The target is a PIG-L deacetylase family protein from Streptomyces cinereoruber, possibly a single domain of it.

Target sequence: MITSLKPWPPVVLLGVGPPRLLGYDDARDPESAPGEPRLVDAPLDRAVGRLVAHIRDFRPEAVVTHDAVGQLTGHPDHRRTHQIALLAVEAAGLAHLYPEAGEPRQSTALYAATHSESGVGRLGALLARVGKSVQAASGAYVTTTVGVSPWAEVKWRAVLAQRGEVARERPLPGILARLPAVERDEIIRTESFTRPTPGPVPGDPHRLTA

Starting minibinder sequence: GVRIAVLMAHPGSPEELPELIERLMGLLDEPPDDESERIEVDDDDPPFSDPESVRQLIAFEALALADAFDDDD

Computed backbone of the complex, before any changes:
């Protein structure tokens, strides 16, 4: 018997140890998890429960995922992943939600990787030349930035290590490879995030609004 | 020190993705001298202040950038 153990691939929880999979089908590859619905078709409650179990077992201090618009692409799996993460991070800390999924894990922060209009710079115009658009966010949406300039070269090598895409002009790595290095560096040297539920104004935790 | 979980959708195969992640983390193994100068977080106890967390964020973005428009072609 052939196993259905090609568990994979649209949603992966990365951390210490092997990748952990939710086990749903990819939107474009229906054989990726035979017998399971696509991630975008899965009942939200069941998908959230699967993620809560992983969060309670791994016990992260922060979960990082795609933003609400699908991070650059608008890809349906990215958007659904954001929805699942938002609900699961909240539920993981509450003992009465998904009690079968293990011991509650409080204080898990959620960060969603995003790309501001200024942060994508000229990339929008380059993508338009090949008939694509970017799902960029307002700069006001960004709550957190991490400057990674010391790793910019290594990050670029990490992009190039994937899929052999540099020789092709339509995939994003090929588009980036054809930019002058200074322009490419400006796109890749900052990691931007939003916290979807901003906390209280600093110094006054009792205010309901800022 | 901070435990970060990265939750992502990625079209790579289950056989390819663990090896790719291991390779990316290996490339990021050499920390720059003073990476803490560039970390700006609005939380009192930000989870991104250590080099290992920064490496995980970079690996996530590298995967996301490589995949960004592949599905539309």
């Amino acid at each position: 018997m052939i196993t259905s153990l090609k568990p994979w691939p649209p949603v992966v929880l990365l951390g210490v140890g092997p990748p952990r999979l939710l086990g749903y089908d990819d939107a474009r590859d229906p054989e990726s998890a035979p017998g399971e619905p696509r991630l975008v078709d899965a009942p939200l409650d069941r998908a959230v429960g699967r993620l809560v179990a992983h969060i309670r077992d791994f016990r992260p201090e922060a979960v990082v995922t795609h933003d609400a618009v699908g991070q650059l692409t608008g890809h349906p799996d990215h958007r659904r992943t954001h929805q699942i993460a938002l609900l699961a991070v909240e539920a993981a800390g509450l003992a009465h939600l998904y009690p079968e999924a293990g011991e509650p894990r409080q204080s898990t922060a959620l960060y969603a990787a995003t790309h501001s209009e200024s942060g994508v710079g000229r990339l929008g115009a380059l993508l338009a030349r090949v008939g694509k658009s970017v799902q960029a966010a307002s700069g006001a949406y960004v709550t957190t930035t991490v400057g990674v300039s010391p790793w910019a070269e290594v990050k670029w090598r990490a992009v190039l290590a994937q899929r052999g895409e540099v020789a092709r002009e339509r995939p994003l790595p090929g588009i980036l490879a054809r930019l002058p290095a200074v322009e490419r560096d400006e796109i890749i040297r900052t990691e931007s995030f939003t916290r979807p539920t901003p906390g209280p104004v600093p110094g006054d935790p009792h205010r309901l609004t800022a | 020190g901070v435990r970060i979980a990265v939750l992502m959708a990625h079209p790579g195969s289950p056989e390819e993705l663990p090896e790719l992640i291991e390779r990316l983390m290996g490339l990021l193994d050499e920390p720059p001298d003073d990476e803490s100068e560039r970390i700006e977080v609005d939380d009192d106890d930000p989870p991104f202040s250590d080099p290992e967390s920064v490496r995980q964020l970079i690996a996530f973005e590298a995967l996301a950038l490589a995949d960004a428009f592949d599905d539309d072609d």

All structures and binding effects described here are inferred by computation, not observed in experiments.

The first variant carries D43E. The binder's loop residue Asp43 hydrogen-bonds to target Tyr111 and forms a salt bridge with target Arg195. Computed binding is essentially unchanged, and the starting design remains the parent sequence. The longer Glu43 finds no stable partner, but the binder's Asp45 now bonds to target Tyr111 and Thr144. A neighboring carboxylate may be covering for the lost one.

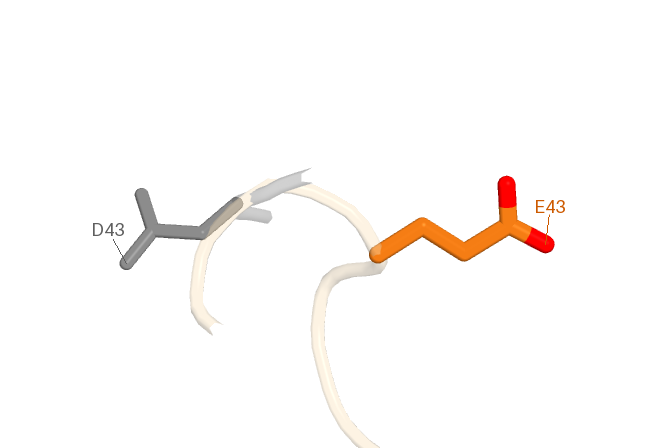
D43E with the old binder overlaid on the new pose and no target residue near enough to draw; in close-ups the old side chain is gray, the new one orange and target residues blue. Dashes in these pictures mark polar contacts in a single prediction; the text counts only contacts that most of the models share.

P32A replaces a loop proline that rests against target Pro150 and Trp151. The mutation is expected to leave affinity about where it was, and it is not kept. Ala32 touches the same residues, which suggests that a small nonpolar side chain can do this job without proline's rigid ring.

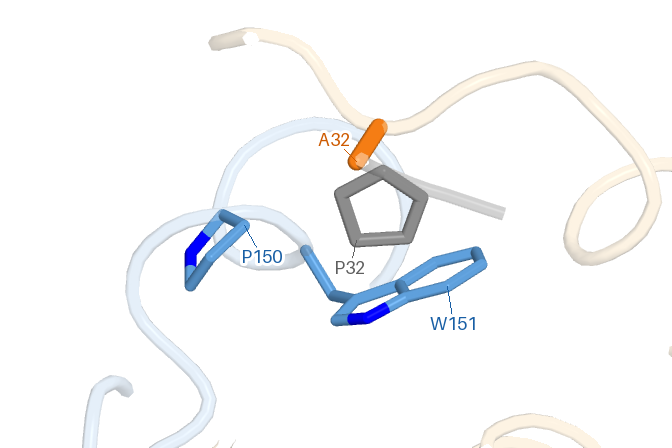
P32A beside target Pro150 and Trp151.

R38D reverses the charge of a loop residue that only grazes target Gly147 and Pro150. There is no appreciable predicted gain or loss, so the parent sequence stands. Asp38 still brushes Pro150. Neither side chain forms a salt bridge with the target, probably explaining why the sign of the charge matters so little.

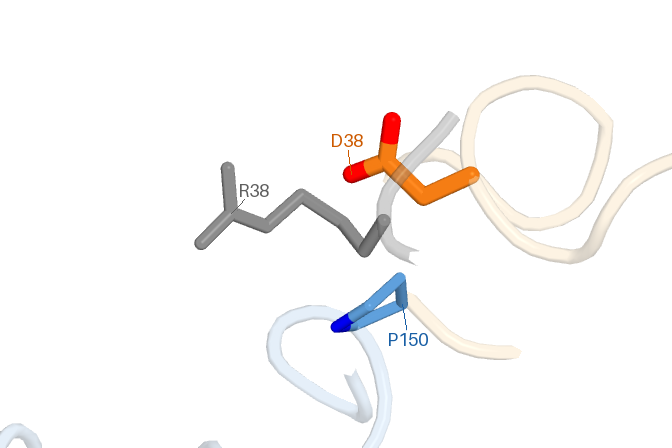
R38D near target Pro150, with the old binder overlaid on the new pose.

In the same loop, E40L changes a glutamate lying at the fringe of target Thr145 and Val146. Computed binding holds level, and Glu40 is retained. Leu40 skims those residues and Gly147. A hydrophobic side chain generally helps when it can be buried, and this one appears to stay too exposed.

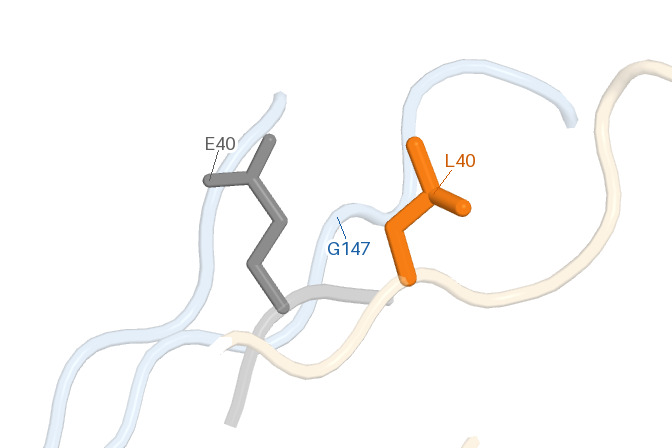
E40L next to target Gly147.

The next variant combines P11G/L63V/A64S/D71M. Binder Pro11 lightly touches target Trp8, Arg28 and Arg163, while Leu63 and Ala64, in the second helix, graze target Gln162 and Gln71 respectively. Binder Asp71 forms a salt bridge with Arg28. Together the mutations are predicted to be neutral, and none is carried forward.

Gly11 loses contact, Val63 stays marginal, and Ser64 only approaches target His66, Gln71 and His78. Met71 lies against target His75 and Pro76. Its new packing might offset the lost salt bridge, though the individual effects cannot be separated.

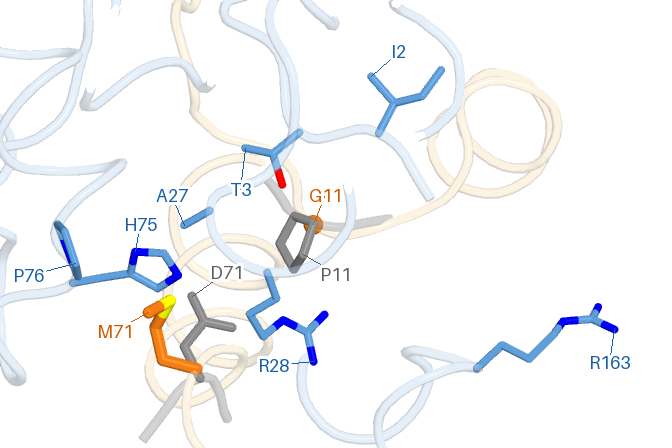
D71M and P11G, with target residues including Arg28, His75, Pro76 and Arg163.

S13F puts an aromatic ring on a loop position where serine just reaches target Trp8. Predicted affinity hardly moves, and the mutation is dropped. Phe13 makes only glancing contact with Trp8 as well. Aromatic rings need suitable geometry to stack, which this loop apparently does not provide.

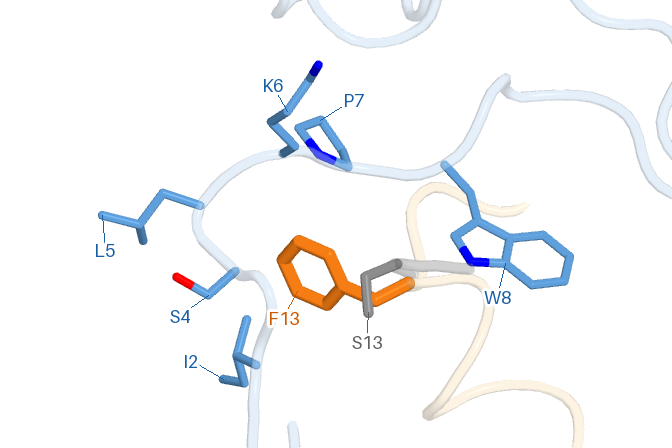
S13F near target residues including Lys6, Pro7 and Trp8.

R3K/S13I/R38Q/I39E alters the binder's strand and its loops. Arg3 lies against target Phe58 and Pro60, hydrogen-bonds to the Phe58 backbone, and pairs through its own backbone with target Glu61 and Ala62. Binder Ser13, Arg38 and Ile39 have only faint contacts, with target Trp8, Gly147 and Pro150, and Val146 respectively. Computed binding stays about the same, as does the parent sequence.

Lys3 preserves the arginine's interactions, plausibly because it is also long and basic and because backbone pairing accepts many side chains. Gln38 reaches target Trp151, while Ile13 and Glu39 have no lasting contact.

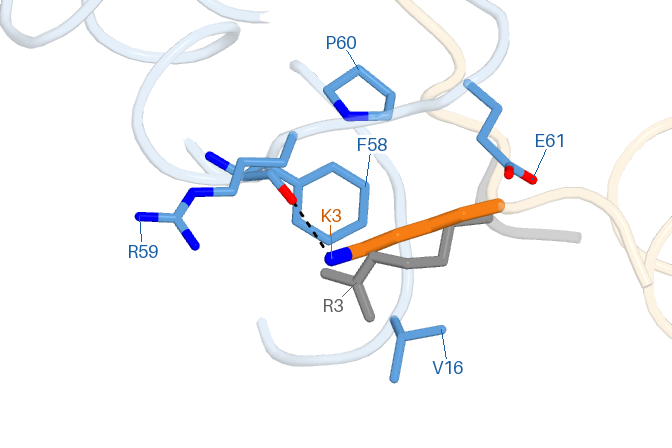
R3K with target residues including Phe58, Arg59, Pro60 and Glu61.

R38Q is then tested alone, again replacing the arginine at the edge of target Gly147 and Pro150. It is expected neither to enhance nor to reduce affinity, and is set aside. This time Gln38 has no persistent partner, so its contact with Trp151 in the previous variant does not seem a dependable feature.

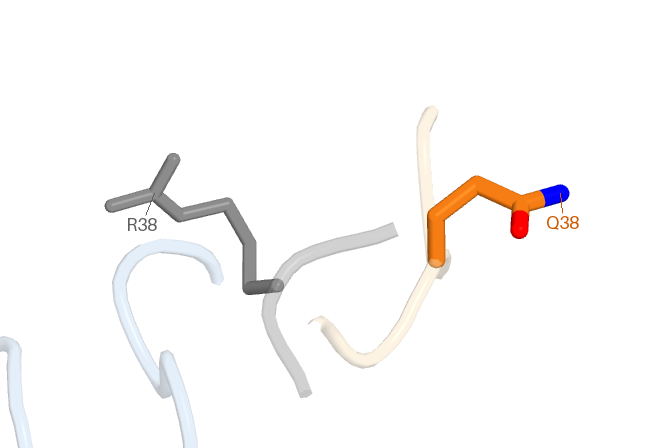
R38Q with the old binder overlaid on the new pose and no target residue close enough to draw.

Now consider L24F/E40Q/E61I/D71Q. Leu24, in the binder's first helix, sits against target Ala158, and Glu40 skirts target Thr145 and Val146. The binder's Glu61, in the second helix, hydrogen-bonds to target Gln71 and lies close to the like-charged target Glu191. Binder Asp71 pairs with target Arg28. Computed binding goes down, and the variant is discarded.

Phe24 still meets Ala158, and Gln40 makes a backbone hydrogen bond with target Gly147. Binder Gln71 exchanges the salt bridge for a hydrogen bond to target Thr73 and contact with His75. Ile61 stays against Glu191 but cannot hydrogen-bond through its side chain. Placing a nonpolar group beside that charge may be costly, as may crowding by Phe24, but no single mutation can be blamed.

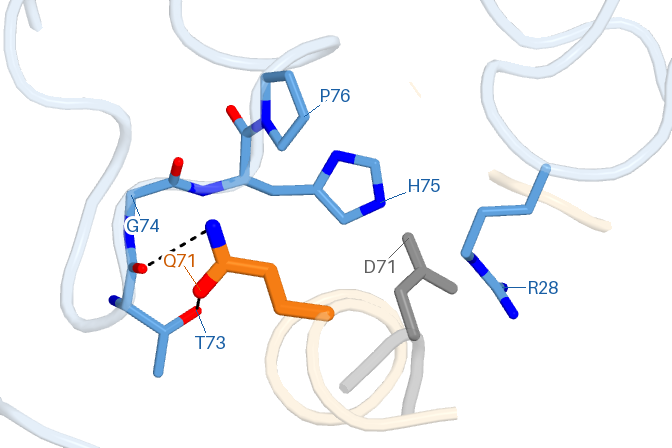
D71Q among target residues including Arg28, Thr73 and His75.

L28K/F48P/L57Q/E61R changes several nonpolar contacts. Binder Leu28 touches target Val154, Phe48 covers target Val64, Tyr111, Thr144 and Val146, and Leu57 meets target Val64 and Phe193. Binder Glu61 again starts beside target Gln71 and Glu191. The result is a predicted loss, and the parent sequence is unchanged.

The binder shifts on the target. Lys28 and Pro48 make no sustained contact, Gln57 moves to target Trp151, and Arg61 lies against Trp151 and Glu191. Stripping hydrophobic cover from the target's strands is a likely cause, although the mutations are not isolated. Bringing a positive charge to Glu191 does not rescue this combination.

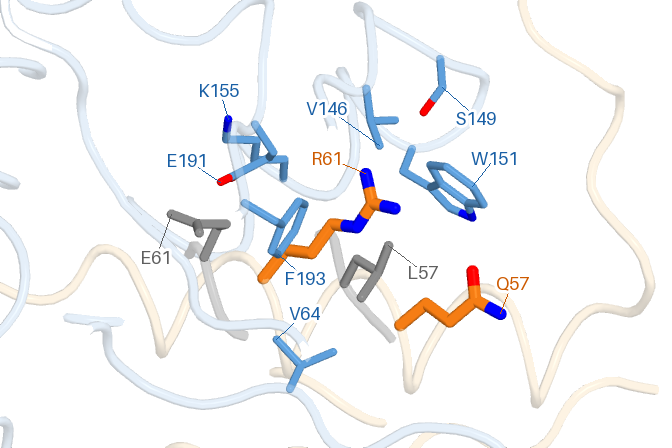
E61R and L57Q, with target residues including Val64, Trp151, Glu191 and Phe193.

S13A/L28A/I58V/A68G makes each side chain smaller. Binder Ser13 is barely within reach of target Trp8, Leu28 contacts target Val154, Ile58 nestles among target Val148, Trp151 and Lys155, and Ala68 brushes target Leu72, Thr73 and Leu172. No clear change in affinity is predicted, and the set is not adopted.

Val58 keeps the isoleucine's partners, and the Gly68 backbone bonds to Thr73. Ala13 loses contact and Ala28 only grazes Trp151, but binder Leu24 now reaches Val154. Modest trimming seems tolerable when the nonpolar surface stays covered.

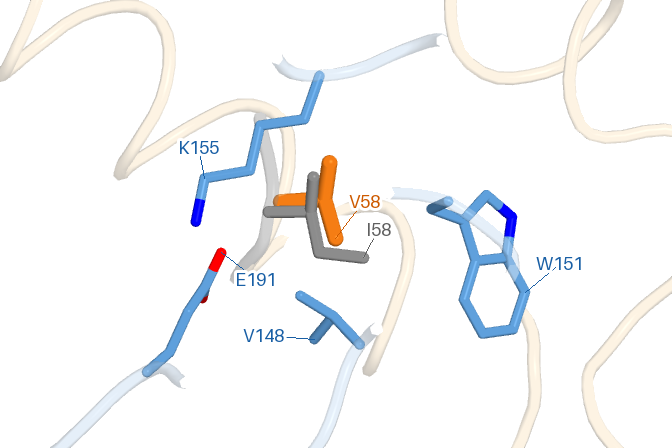
I58V with target Val148, Trp151, Lys155 and Glu191.

E40Q on its own removes the charge from the glutamate bordering target Thr145 and Val146. Computed binding is flat, so Glu40 stays. Gln40 makes no consistent contact, fitting the idea that this side chain contributes little. It also suggests that E40Q alone does not account for the predicted loss with L24F/E40Q/E61I/D71Q.

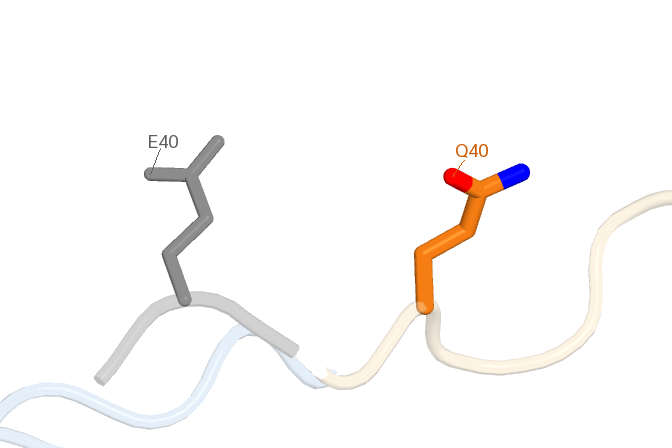
E40Q with the old binder overlaid on the new pose and no target residue within drawing range.

L28M replaces the first-helix leucine that touches target Val154. The variant is level with the parent sequence in predicted affinity and is not retained. Flexible Met28 reaches both Val154 and Trp151. Since alanine was also accepted here as part of a larger set, the exact size of this side chain appears unimportant.

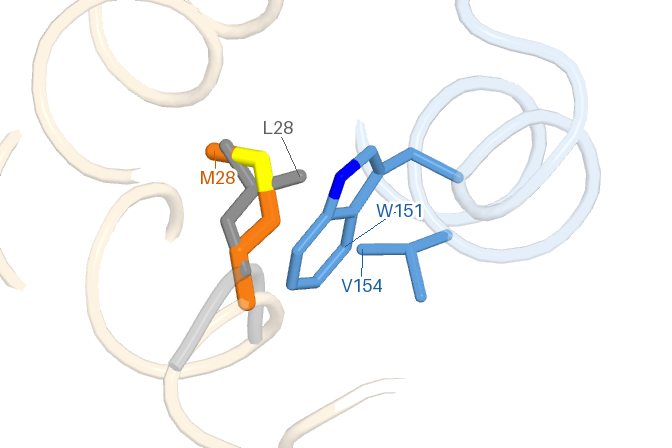
L28M against target Trp151 and Val154.

A64E lengthens a second-helix residue that scarcely touches target Gln71. This mutation is expected to enhance affinity, and the variant becomes the new parent sequence.

Glu64 lies along Gln71 and hydrogen-bonds to target His78. Its reach and its carboxylate, a good hydrogen-bond acceptor, probably suit this polar site, which the shorter Ser64 only approached. Nearby, binder Asp67 gains a salt bridge with target Arg170, and binder Phe69 trades target Leu172 for Val134 and Pro171. These adjustments may contribute too. Binder Glu61 loses its bond to Gln71, so that bond seems dispensable.

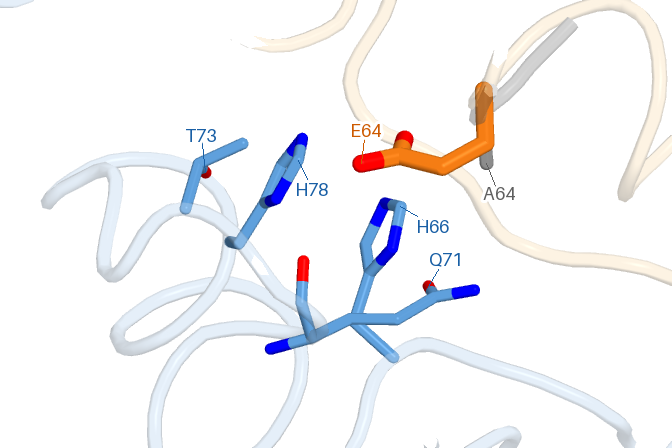
A64E with target His66, Gln71, Thr73 and His78.

With Glu64 in place, R38D is tried again, on an arginine that now grazes only target Pro150. Computed binding shows no real change, and Arg38 remains. Asp38 lightly touches Gly147 and Pro150, so the position looks just as peripheral in this background.

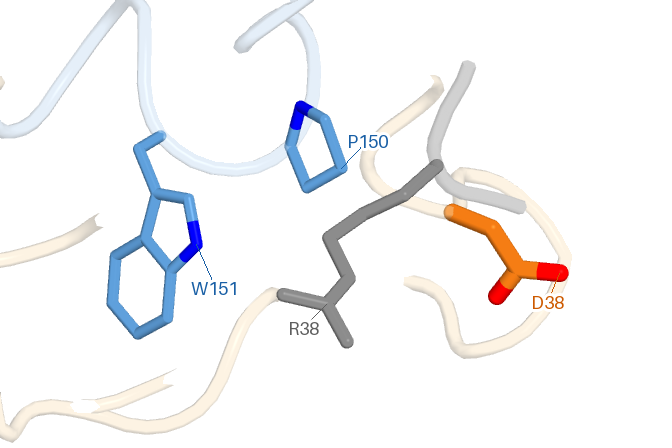
R38D near target Pro150 and Trp151.

I39V shortens the neighboring loop residue, which has a faint contact with target Gly147. The predicted effect is negligible, and the parent sequence keeps Ile39. Valine skims Val146, Gly147 and Trp151 without settling against them, so the missing methyl group probably had little to do.

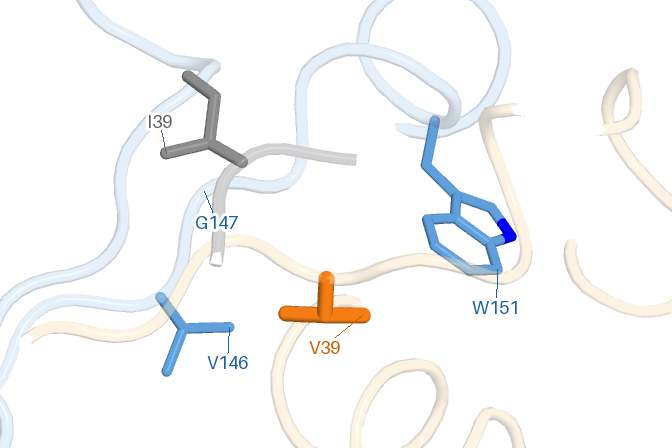
I39V near target Val146, Gly147 and Trp151, with the old binder overlaid on the new pose.

V6Y/V41T/D67Q/D70S spans much of the binder. Strand residue Val6 touches target Leu14 and pairs with its backbone, and loop residue Val41 rests on target Val146. Binder Asp67 forms salt bridges with target Arg163 and Arg170, and Asp70 with Arg170. Computed binding goes up, and all these mutations are carried forward.

Tyr6 keeps the backbone pairing while its ring reaches target Val64, which binder Phe48 no longer touches. Thr41 preserves the Val146 contact and adds a hydrogen bond to the backbone of target Thr145, as suits a residue shaped like valine but bearing a hydroxyl. Gln67 and Ser70 give up the salt bridges for slight contacts. Better fit along the target's strands may outweigh exposed ion pairs, but the predicted gain belongs to the whole set.

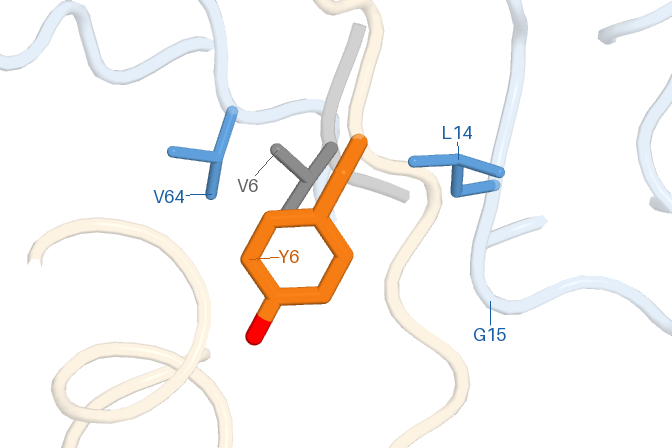
V6Y with target Leu14, Gly15 and Val64.

The best design overall thus carries V6Y/V41T/A64E/D67Q/D70S. Its modelled interface is confident, and it shows a large predicted gain over the start.

Final sequence: GVRIAYLMAHPGSPEELPELIERLMGLLDEPPDDESERIETDDDDPPFSDPESVRQLIAFEALELAQAFSDDD

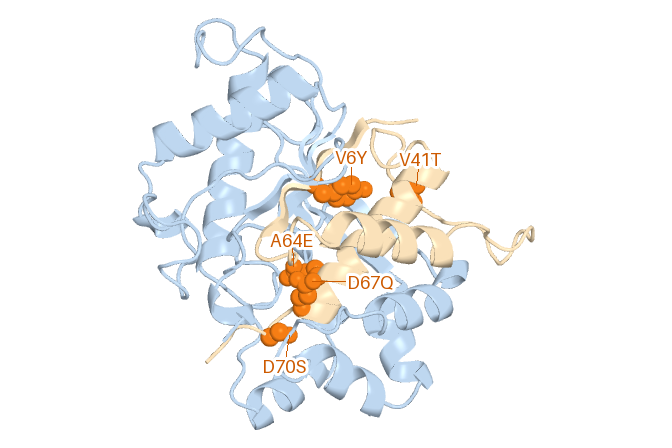
The final complex, with the target pale blue, the binder pale orange and the side chains that differ from the start as orange spheres.

For this target, the predictions favor a binder whose strand, from Arg3 to Ala9, pairs with the backbone around target Val12 to Leu14 and Glu61 to His66. It takes a long basic residue at position 3 and nonpolar surface at Ala5, Tyr6 and Leu7. A second backbone pairing joins binder residues 40 to 42 to target Thr145 and Gly147, with threonine fitting position 41.

The favored designs keep hydrophobic side chains at binder Phe48 and Leu57 for the surface formed by target Val64, Tyr111, Val146 and Phe193, and a branched one at position 58 beside Trp151. Binder Leu24, Ala62 and Leu65 cover target Ala158 and Val159, while Phe69 meets target Leu72, Leu127 and Pro171. The best-supported single mutation is glutamate at position 64, reaching target His78.

The predictions argue against replacing Phe48 and Leu57 together with proline and a polar residue. They also counsel caution at binder Glu61, which ends up salt-bridged to target Lys155 and was changed in both variants with a predicted loss, though never alone. The substitutions tried at positions 13, 28, 32, 38 to 40 and 43 bring no predicted gain, and the salt bridges at 67 and 70 appear expendable.